Designing a nanobody against a GNAT family acetyltransferase

The target is an acetyltransferase (GNAT) family protein from Bacteroidota, possibly a single domain of it: MQAWHGKQVGQLLYEKAIQIARERELEYVWLGVWEENTRALRFYEKNGFSPFDKHIFKLGNDEQTDIMVKKSLK

The starting nanobody, numbered sequentially along its chain, is: QVQLVESGGGSVQAGGSLRLSCAASGNTKALLVMGWFRQGPGKEREGVASIYTRDGTTYYTDSVKGRFTISQDNAKNTIYLQMNSLKPEDTAMYFCAGRTFIIQLPLVVELFEYWGRGTQVTVSS

In silico complex, binder last:
Amino acid sequence: MQAWHGKQVGQLLYEKAIQIARERELEYVWLGVWEENTRALRFYEKNGFSPFDKHIFKLGNDEQTDIMVKKSLK
Amino acid sequence: QVQLVESGGGSVQAGGSLRLSCAASGNTKALLVMGWFRQGPGKEREGVASIYTRDGTTYYTDSVKGRFTISQDNAKNTIYLQMNSLKPEDTAMYFCAGRTFIIQLPLVVELFEYWGRGTQVTVSS
Repeated sequence: MQAWHGKQVGQLLYEKAIQIARERELEYVWLGVWEENTRALRFYEKNGFSPFDKHIFKLGNDEQTDIMVKKSLK
Repeated sequence: QVQLVESGGGSVQAGGSLRLSCAASGNTKALLVMGWFRQGPGKEREGVASIYTRDGTTYYTDSVKGRFTISQDNAKNTIYLQMNSLKPEDTAMYFCAGRTFIIQLPLVVELFEYWGRGTQVTVSS
């Protein structure tokens, strides 16, 4: 059972992150998200982020992949 | 869904060293960044150091560079803060924090999702 699957995960944090990035005059915001965090990946896609890379890591016997996405702030 | 527990705080004379630990439990594979923050008497909470848990890339605030080292043991889901050459100004409650995404804003308090209860570090002159 996933306790948070119906929540708007990360909306407030995302909005704060964009606010800070604009205040610091960044041309792009990039971020990475665990590939199994599919709700977050769909959220970022809807908010104009596009995938540009994958980072694959061996952590013990596990392999974990993070999806890298970016958005231009214009 | 993620719990963070700090340990290792205490009192030390200026010039001394302490090592803090933070054990994470729960859905720890989702934690892409962990870090240390601190709050001194009458001050705002500030970032100290953070680490990208996947590849070990680290970030430090300027006032601790060269003196503090963040590290991790992924097998134990634990991060550490080795604090050397301690100064009275380092006196603070130290907090472990974590978040589920990496972004080019590595030490921003408002962007961390999970927090420990803190451990006190006191440095006497």

Every structure and every effect on binding described here comes from computation, not from experiment.

1. What happens when the binder's CDR3 takes I102T and Q104F together? Ile102 pairs backbone to backbone with the target's Gly32, while Gln104 rests on target Leu26 and Trp30 and hydrogen-bonds to Tyr28 and Trp30. The candidate comes out behind in the prediction, with no reliable placement on the target. Phenylalanine lacks glutamine's hydrogen-bonding amide, a possible cause, though the two edits cannot be separated.

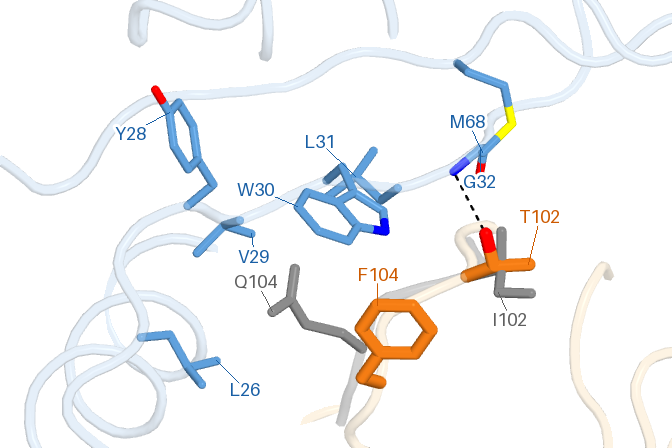
Q104F and I102T near target Leu26, Trp30 and Gly32, with old side chains gray, new ones orange and target residues blue. Here and below, any dashes link polar atoms that lie close in one sampled model; some don't hold up in repeat predictions, and the text doesn't count them.

2. How about R54H with L105I? In CDR2, Arg54 lies against the target's Phe57 and forms a salt bridge with its Asp66; in CDR3, Leu105 meets the target helix at Ile20 and Arg24. The pair is predicted to be harmless, with no real gain, so the parent sequence stays. His54 touches Phe57 and Gln64 and hydrogen-bonds to Asp66, and Ile105 meets Ile20, Ala21 and Leu26. Each seems to do roughly its predecessor's job.

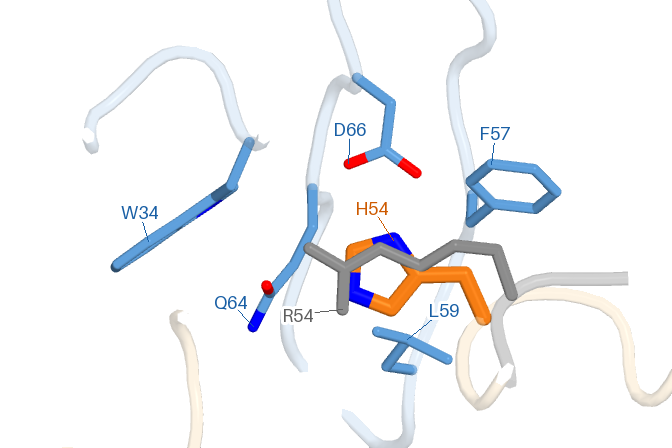
R54H beside target Phe57, Gln64 and Asp66.

3. What if CDR2 receives two small side chains, through Y52S and R54T? Tyr52 and Arg54 both touch the target's Phe57 and bond to its Asp66. By the model this candidate is less likely to bind, and its position is uncertain. Serine and threonine are polar but may be too short to reach the aspartate or cover the ring.

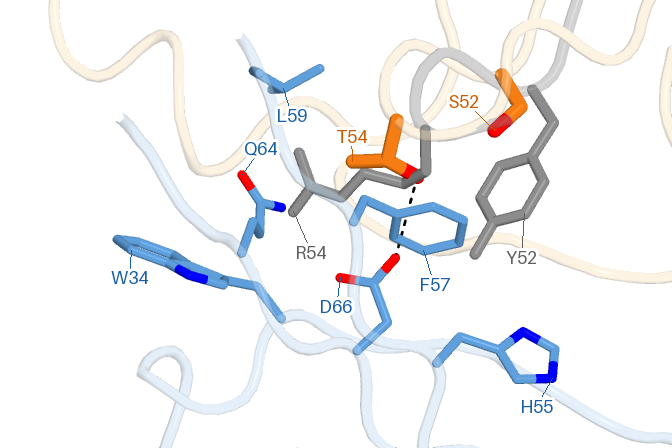
Y52S and R54T near target Phe57 and Asp66.

4. And if R54H is paired with I102T? The edits replace the arginine at the target's Phe57 and Asp66 and the isoleucine alongside its Gly32. This candidate comes out ahead in the prediction and becomes the parent sequence. The binder shifts: His54 hydrogen-bonds to Asp66, Thr102 only grazes the target, and Gln104 gains a backbone pairing with target Trp30, while CDR1 lets go of Trp34 and Asp62. Better alignment with the target's strand may explain the gain, but neither edit can claim it alone.

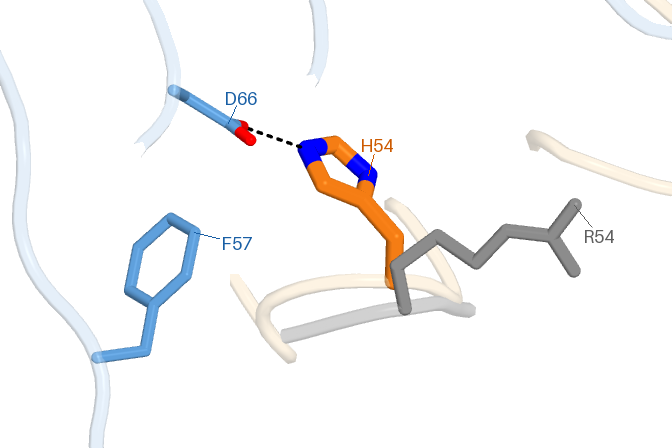
R54H near target Phe57 and Asp66, with the old binder superimposed on the new pose.

5. What do L105Y and E113V do to CDR3? Leu105 now sits against Ala17 of the target helix, and Glu113 against its Leu13. The pair is predicted to be severely damaging, and no credible complex emerges. Tyrosine may crowd the helix, or the shorter valine may lose Leu13.

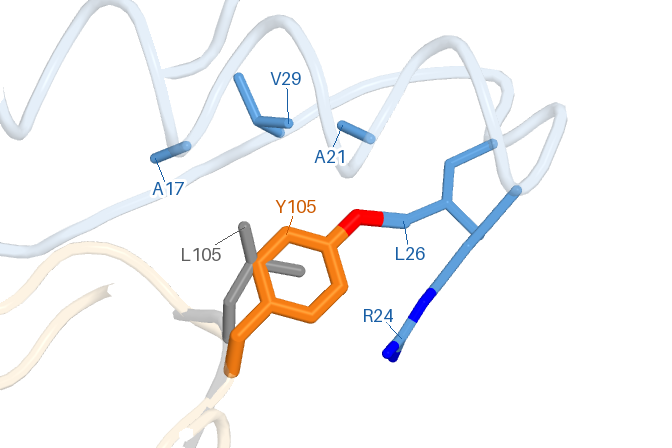
L105Y among target Ala17, Ala21, Arg24 and Leu26.

6. Suppose CDR3 takes F101N and L105G: what follows? Phe101 covers the target's Val9 and Leu13, and Leu105 its Ala17. The candidate falls far behind in the prediction, without a dependable binding position. Both edits remove hydrophobic surface, probably leaving those nonpolar target residues uncovered.

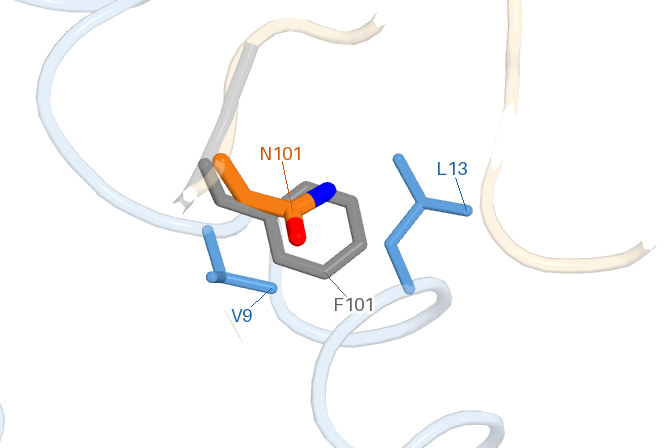
F101N near target Val9 and Leu13, with the variant placed on the parent's pose.

7. What does L105I do by itself? It moves the branch point of the side chain that touches the target's Ala17. The edit is predicted to be harmful. Ile105 meets Ile20 and Ala21 instead, and the binder shifts, so that its Lys29 regains target Trp34 and Asp62 while Phe101 leaves Leu13 and Gln104 loses its backbone pairing with Trp30. In this parent sequence, those CDR3 losses appear to outweigh the CDR1 gains.

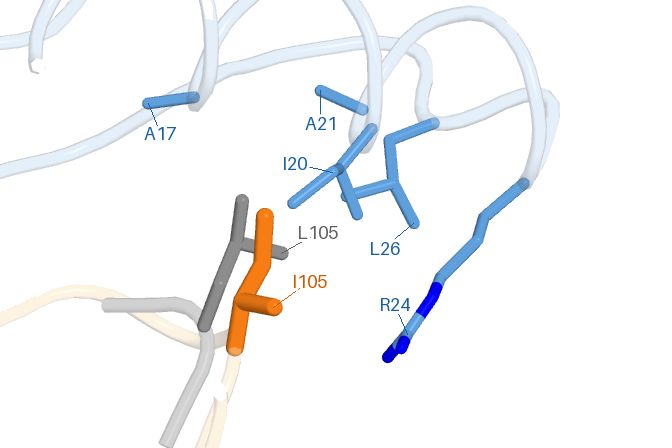
L105I beside target Ala17, Ile20 and Ala21.

8. How does an aromatic ring fare in CDR2, with D55F? The binder's Asp55 lies against the target's Phe57. The model makes this candidate less likely to bind. Phe55 finds target His55 and Met68, but the binder moves, giving up Gln104's backbone pairing and the hold of Leu105 and Leu111 on the helix. The new contacts seem to come at CDR3's expense.

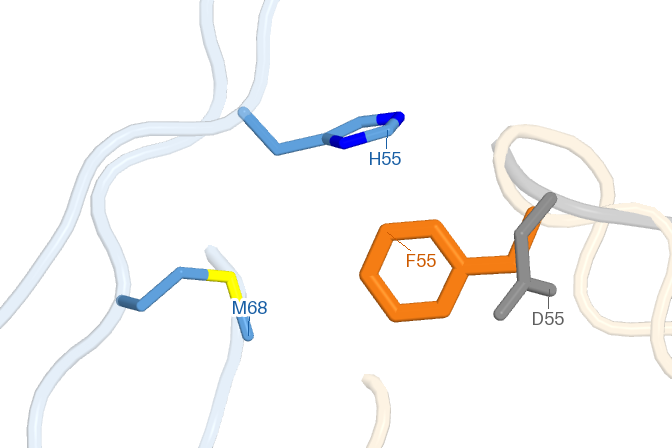
D55F near target His55 and Met68, with the old binder superimposed on the new pose.

9. What about Y59P with E113Y? Tyr59 in CDR2 only brushes the target's Trp30, and Glu113 rests on its Leu13. Together they are predicted to be very harmful, leaving the binder's placement unresolved. Proline could distort the binder's own backbone, and tyrosine could fit poorly at Leu13; either might be responsible.

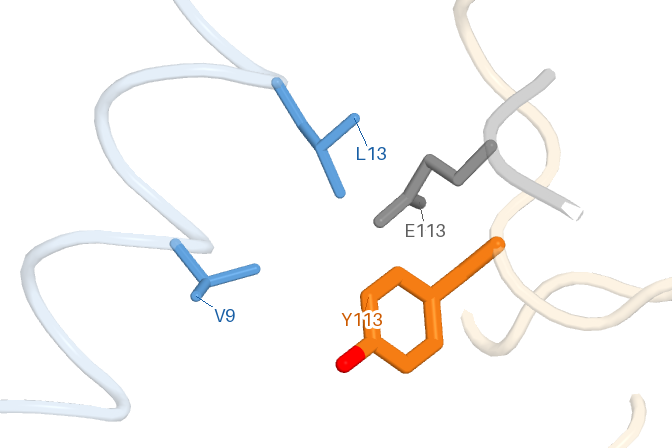
E113Y near target Val9 and Leu13.

10. What comes of F101Y and L105D? One adds a hydroxyl to the ring touching the target's Val9 and Leu13, and the other puts a charge in place of the leucine at its Ala17. This candidate is much less likely to bind, by the model, which finds no convincing arrangement. Aspartate is the likelier culprit, since burying a charge against a nonpolar patch is costly.

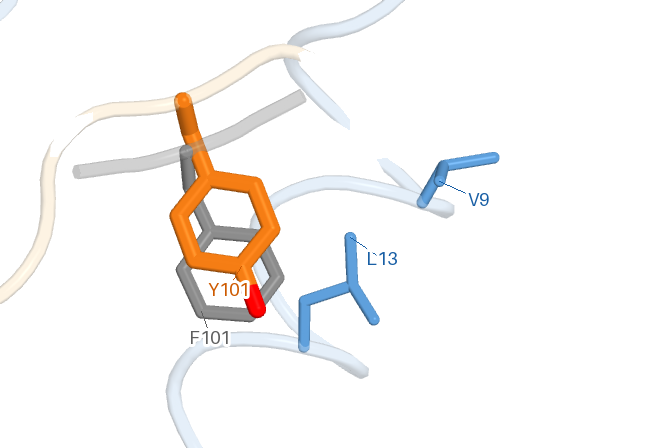
F101Y near target Val9 and Leu13.

11. What is the effect of L32W and Y59R? Both binder residues make only glancing contact, Leu32 in CDR1 with the target's Gly6 and Lys7, and Tyr59 with its Trp30. The candidate comes out behind in the prediction. Trp32 spreads over target Gly32, Val33, Trp34 and Asp66, Arg59 finds no lasting partner, and the CDR3 contacts on the helix are reshuffled. A larger footprint for one residue apparently need not improve the whole interface.

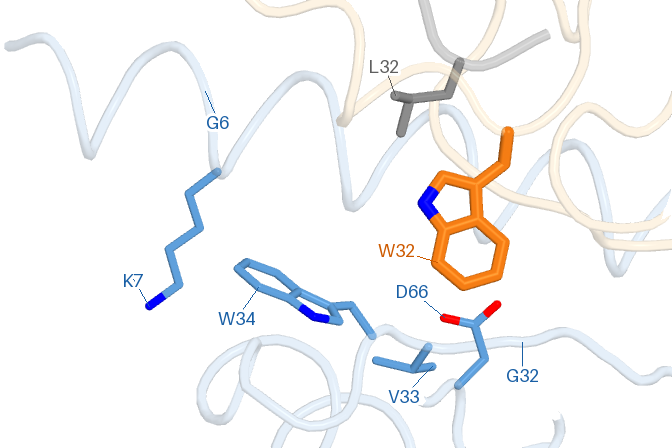
L32W near target Gly32, Val33, Trp34 and Asp66.

12. Does F112W matter? Phe112 lies in CDR3 but makes no consistent contact with the target. The edit is predicted to be damaging. Trp112 stays clear of the target too, yet the binder shifts: CDR1 recovers target Trp34 and Asp62, while CDR3 loses Leu13 at Phe101, Ala17 at Leu105 and the backbone pairing at Gln104. The larger ring may change how the loop is supported.

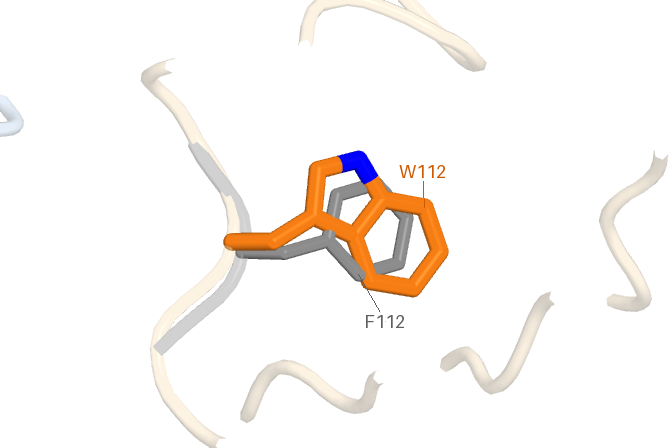
F112W, with the old binder superimposed on the new pose and no target residue near enough to draw.

13. Does V33D matter? The binder's Val33, in CDR1, also has no regular partner on the target. This edit is predicted to be advantageous, and it joins the parent sequence. Asp33 makes no lasting contact either, but in the shifted complex Lys29 forms a salt bridge with target Asp62, Ala30 meets Trp34 and Leu32 meets the target's Val33. Some helix contacts go, but Gln104 keeps its backbone pairing. The effect is presumably indirect, and the contacts do not reveal its cause.

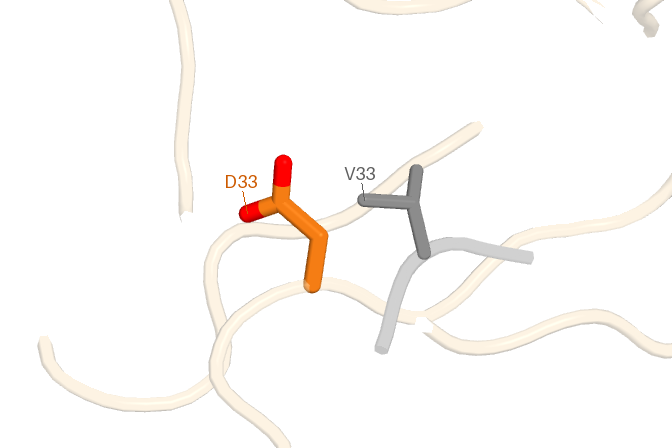
V33D, with no target residue near enough to draw.

14. What happens with F101Y and L105I on this parent sequence? Phe101 now just skims the target's Leu13, Gly32 and Val33, while Leu105 contacts its Ala17, Ile20 and Arg24. The candidate comes out ahead in the prediction, and both edits are carried forward. Tyr101 skims the same residues, Ile105 sits against Ala17, Ile20 and Ala21, and the framework's Asn74 reaches target Phe57. Since L105I alone was unfavorable earlier, the gain may come from the tyrosine, the combination or the changed surroundings.

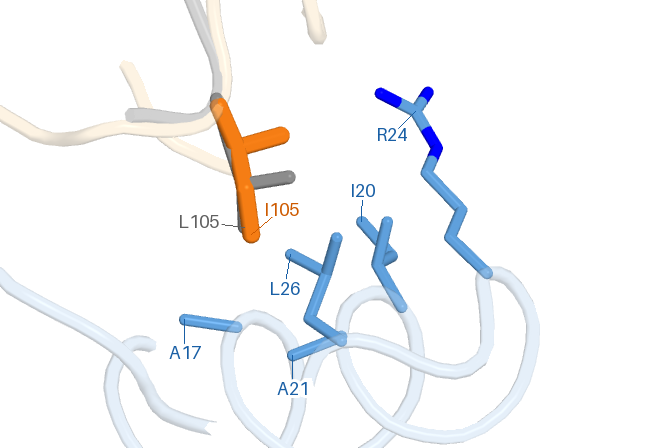
L105I beside target Ala17, Ile20 and Ala21.

15. How do T53V and Y101S fare? Thr53 in CDR2 lightly touches the target's Phe57, and Tyr101 its Leu13, Gly32 and Val33. The prediction puts this candidate far behind, with no trustworthy position on the target. As with asparagine earlier, losing the ring at 101 may deprive CDR3 of support, although both candidates carry a second edit.

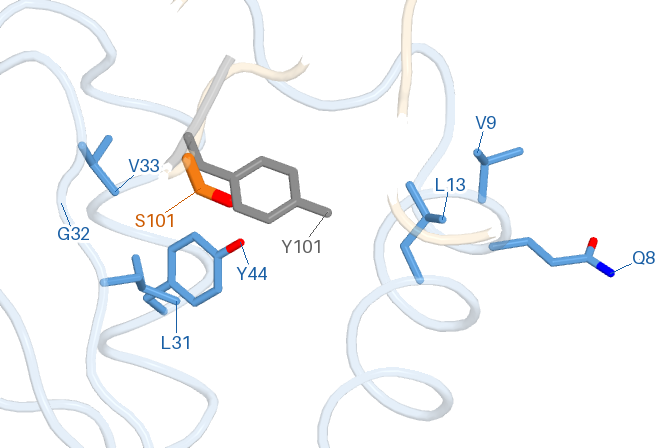
Y101S near target Leu13, Gly32 and Val33.

16. What if Q104F and I105W place two aromatic residues side by side? Gln104 touches the target's Leu26 and hydrogen-bonds with its Trp30, and Ile105 covers Ala17, Ile20 and Ala21. The pair is predicted to be highly damaging. Trp105 keeps those helix contacts and adds Leu26, but Phe104 loses hold of the target altogether. That points to the missing glutamine, though tryptophan's bulk could help dislodge its neighbor.

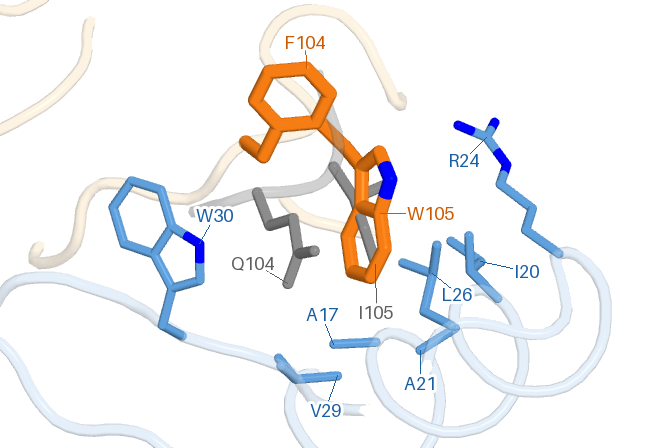
Q104F and I105W near target Ala17, Ile20, Leu26 and Trp30.

17. What does a smaller, more polar ring do, with Y101H? Tyr101 sits at the fringe of the target's Leu13, Gly32 and Val33. The candidate is less likely to bind, by the model. His101 nevertheless contacts target Leu31, Val33 and Tyr44, hydrogen-bonding to the last, while the binder's Ile103 leaves Leu31. Histidine may draw the loop into a less favorable position, but the contacts do not settle it.

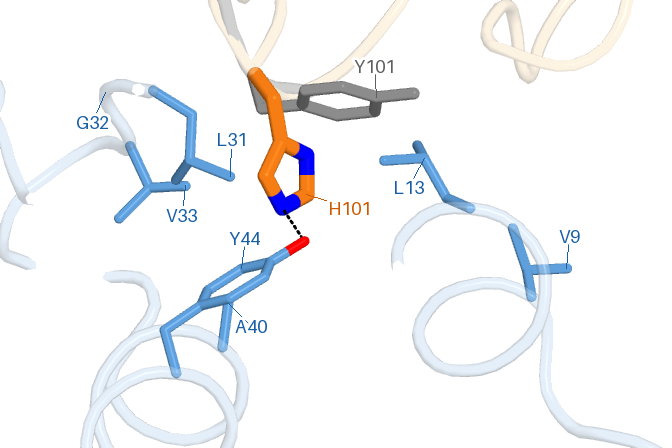
Y101H among target Leu31, Val33 and Tyr44.

18. What results from H54Y with T100L? His54 touches the target's Phe57 and hydrogen-bonds to its His55 and Asp66, while Thr100 in CDR3 has no persistent contact. The edits are predicted to be strongly harmful. Tyr54 lies against His55 and Phe57 without those hydrogen bonds, Tyr52 also loses Asp66, and Leu100 grazes target Gly32 as Thr102 comes away from it. Abandoning Asp66 is a plausible cause, though T100L may contribute.

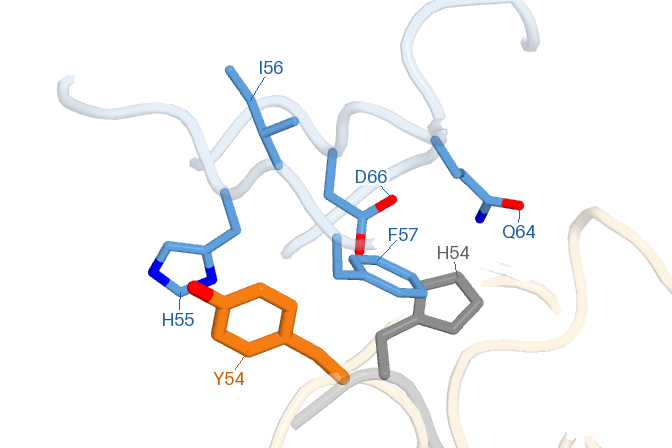
H54Y beside target His55, Phe57 and Asp66.

The best design is candidate 14, which carries V33D, R54H, F101Y, I102T and L105I and comes out far ahead of the start in the prediction, with a confidently modelled interface: QVQLVESGGGSVQAGGSLRLSCAASGNTKALLDMGWFRQGPGKEREGVASIYTHDGTTYYTDSVKGRFTISQDNAKNTIYLQMNSLKPEDTAMYFCAGRTYTIQIPLVVELFEYWGRGTQVTVSS

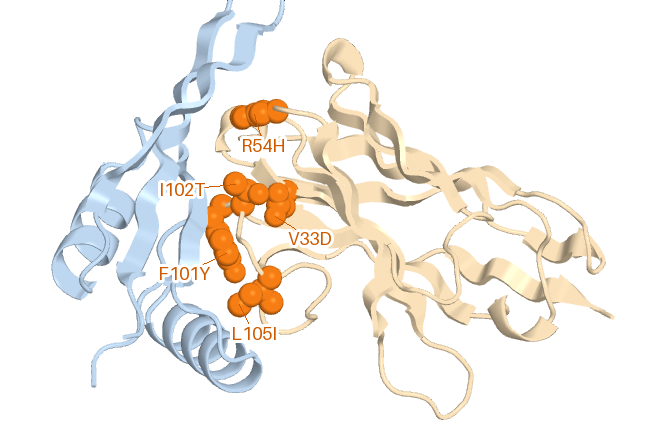
The final complex, with the target pale blue, the binder pale orange and side chains that differ from the start as orange spheres.

What, then, does this target want from a binder? The predictions favor a CDR3 that runs along the target's strand, with Thr102 paired to the backbone of Gly32, hydrophobic Ile103 on Leu31 and Gln104 hydrogen-bonded to Trp30. They favor a medium-sized aliphatic residue at binder position 105, against the helix at Ala17, Ile20 and Ala21, with Val108, Glu110, Leu111 and Glu113 extending the contact along that helix. Position 101 does best with tyrosine or phenylalanine.

In CDR2, the model prefers side chains that can bond to the target's Asp66 while lying against His55 or Phe57: tyrosine at 52, and histidine or arginine at 54. CDR1 adds Lys29, which reaches the target's Trp34 and Asp62, and benefits in the prediction from aspartate at 33, away from the interface.

The predictions argue against phenylalanine at 104, against glycine, aspartate or large rings at 105, and against shortening both 52 and 54, though all of these were tried in pairs. They also disfavor added bulk at 55 or 112, where fresh contacts come at the cost of CDR3's hold on the target's strand and helix.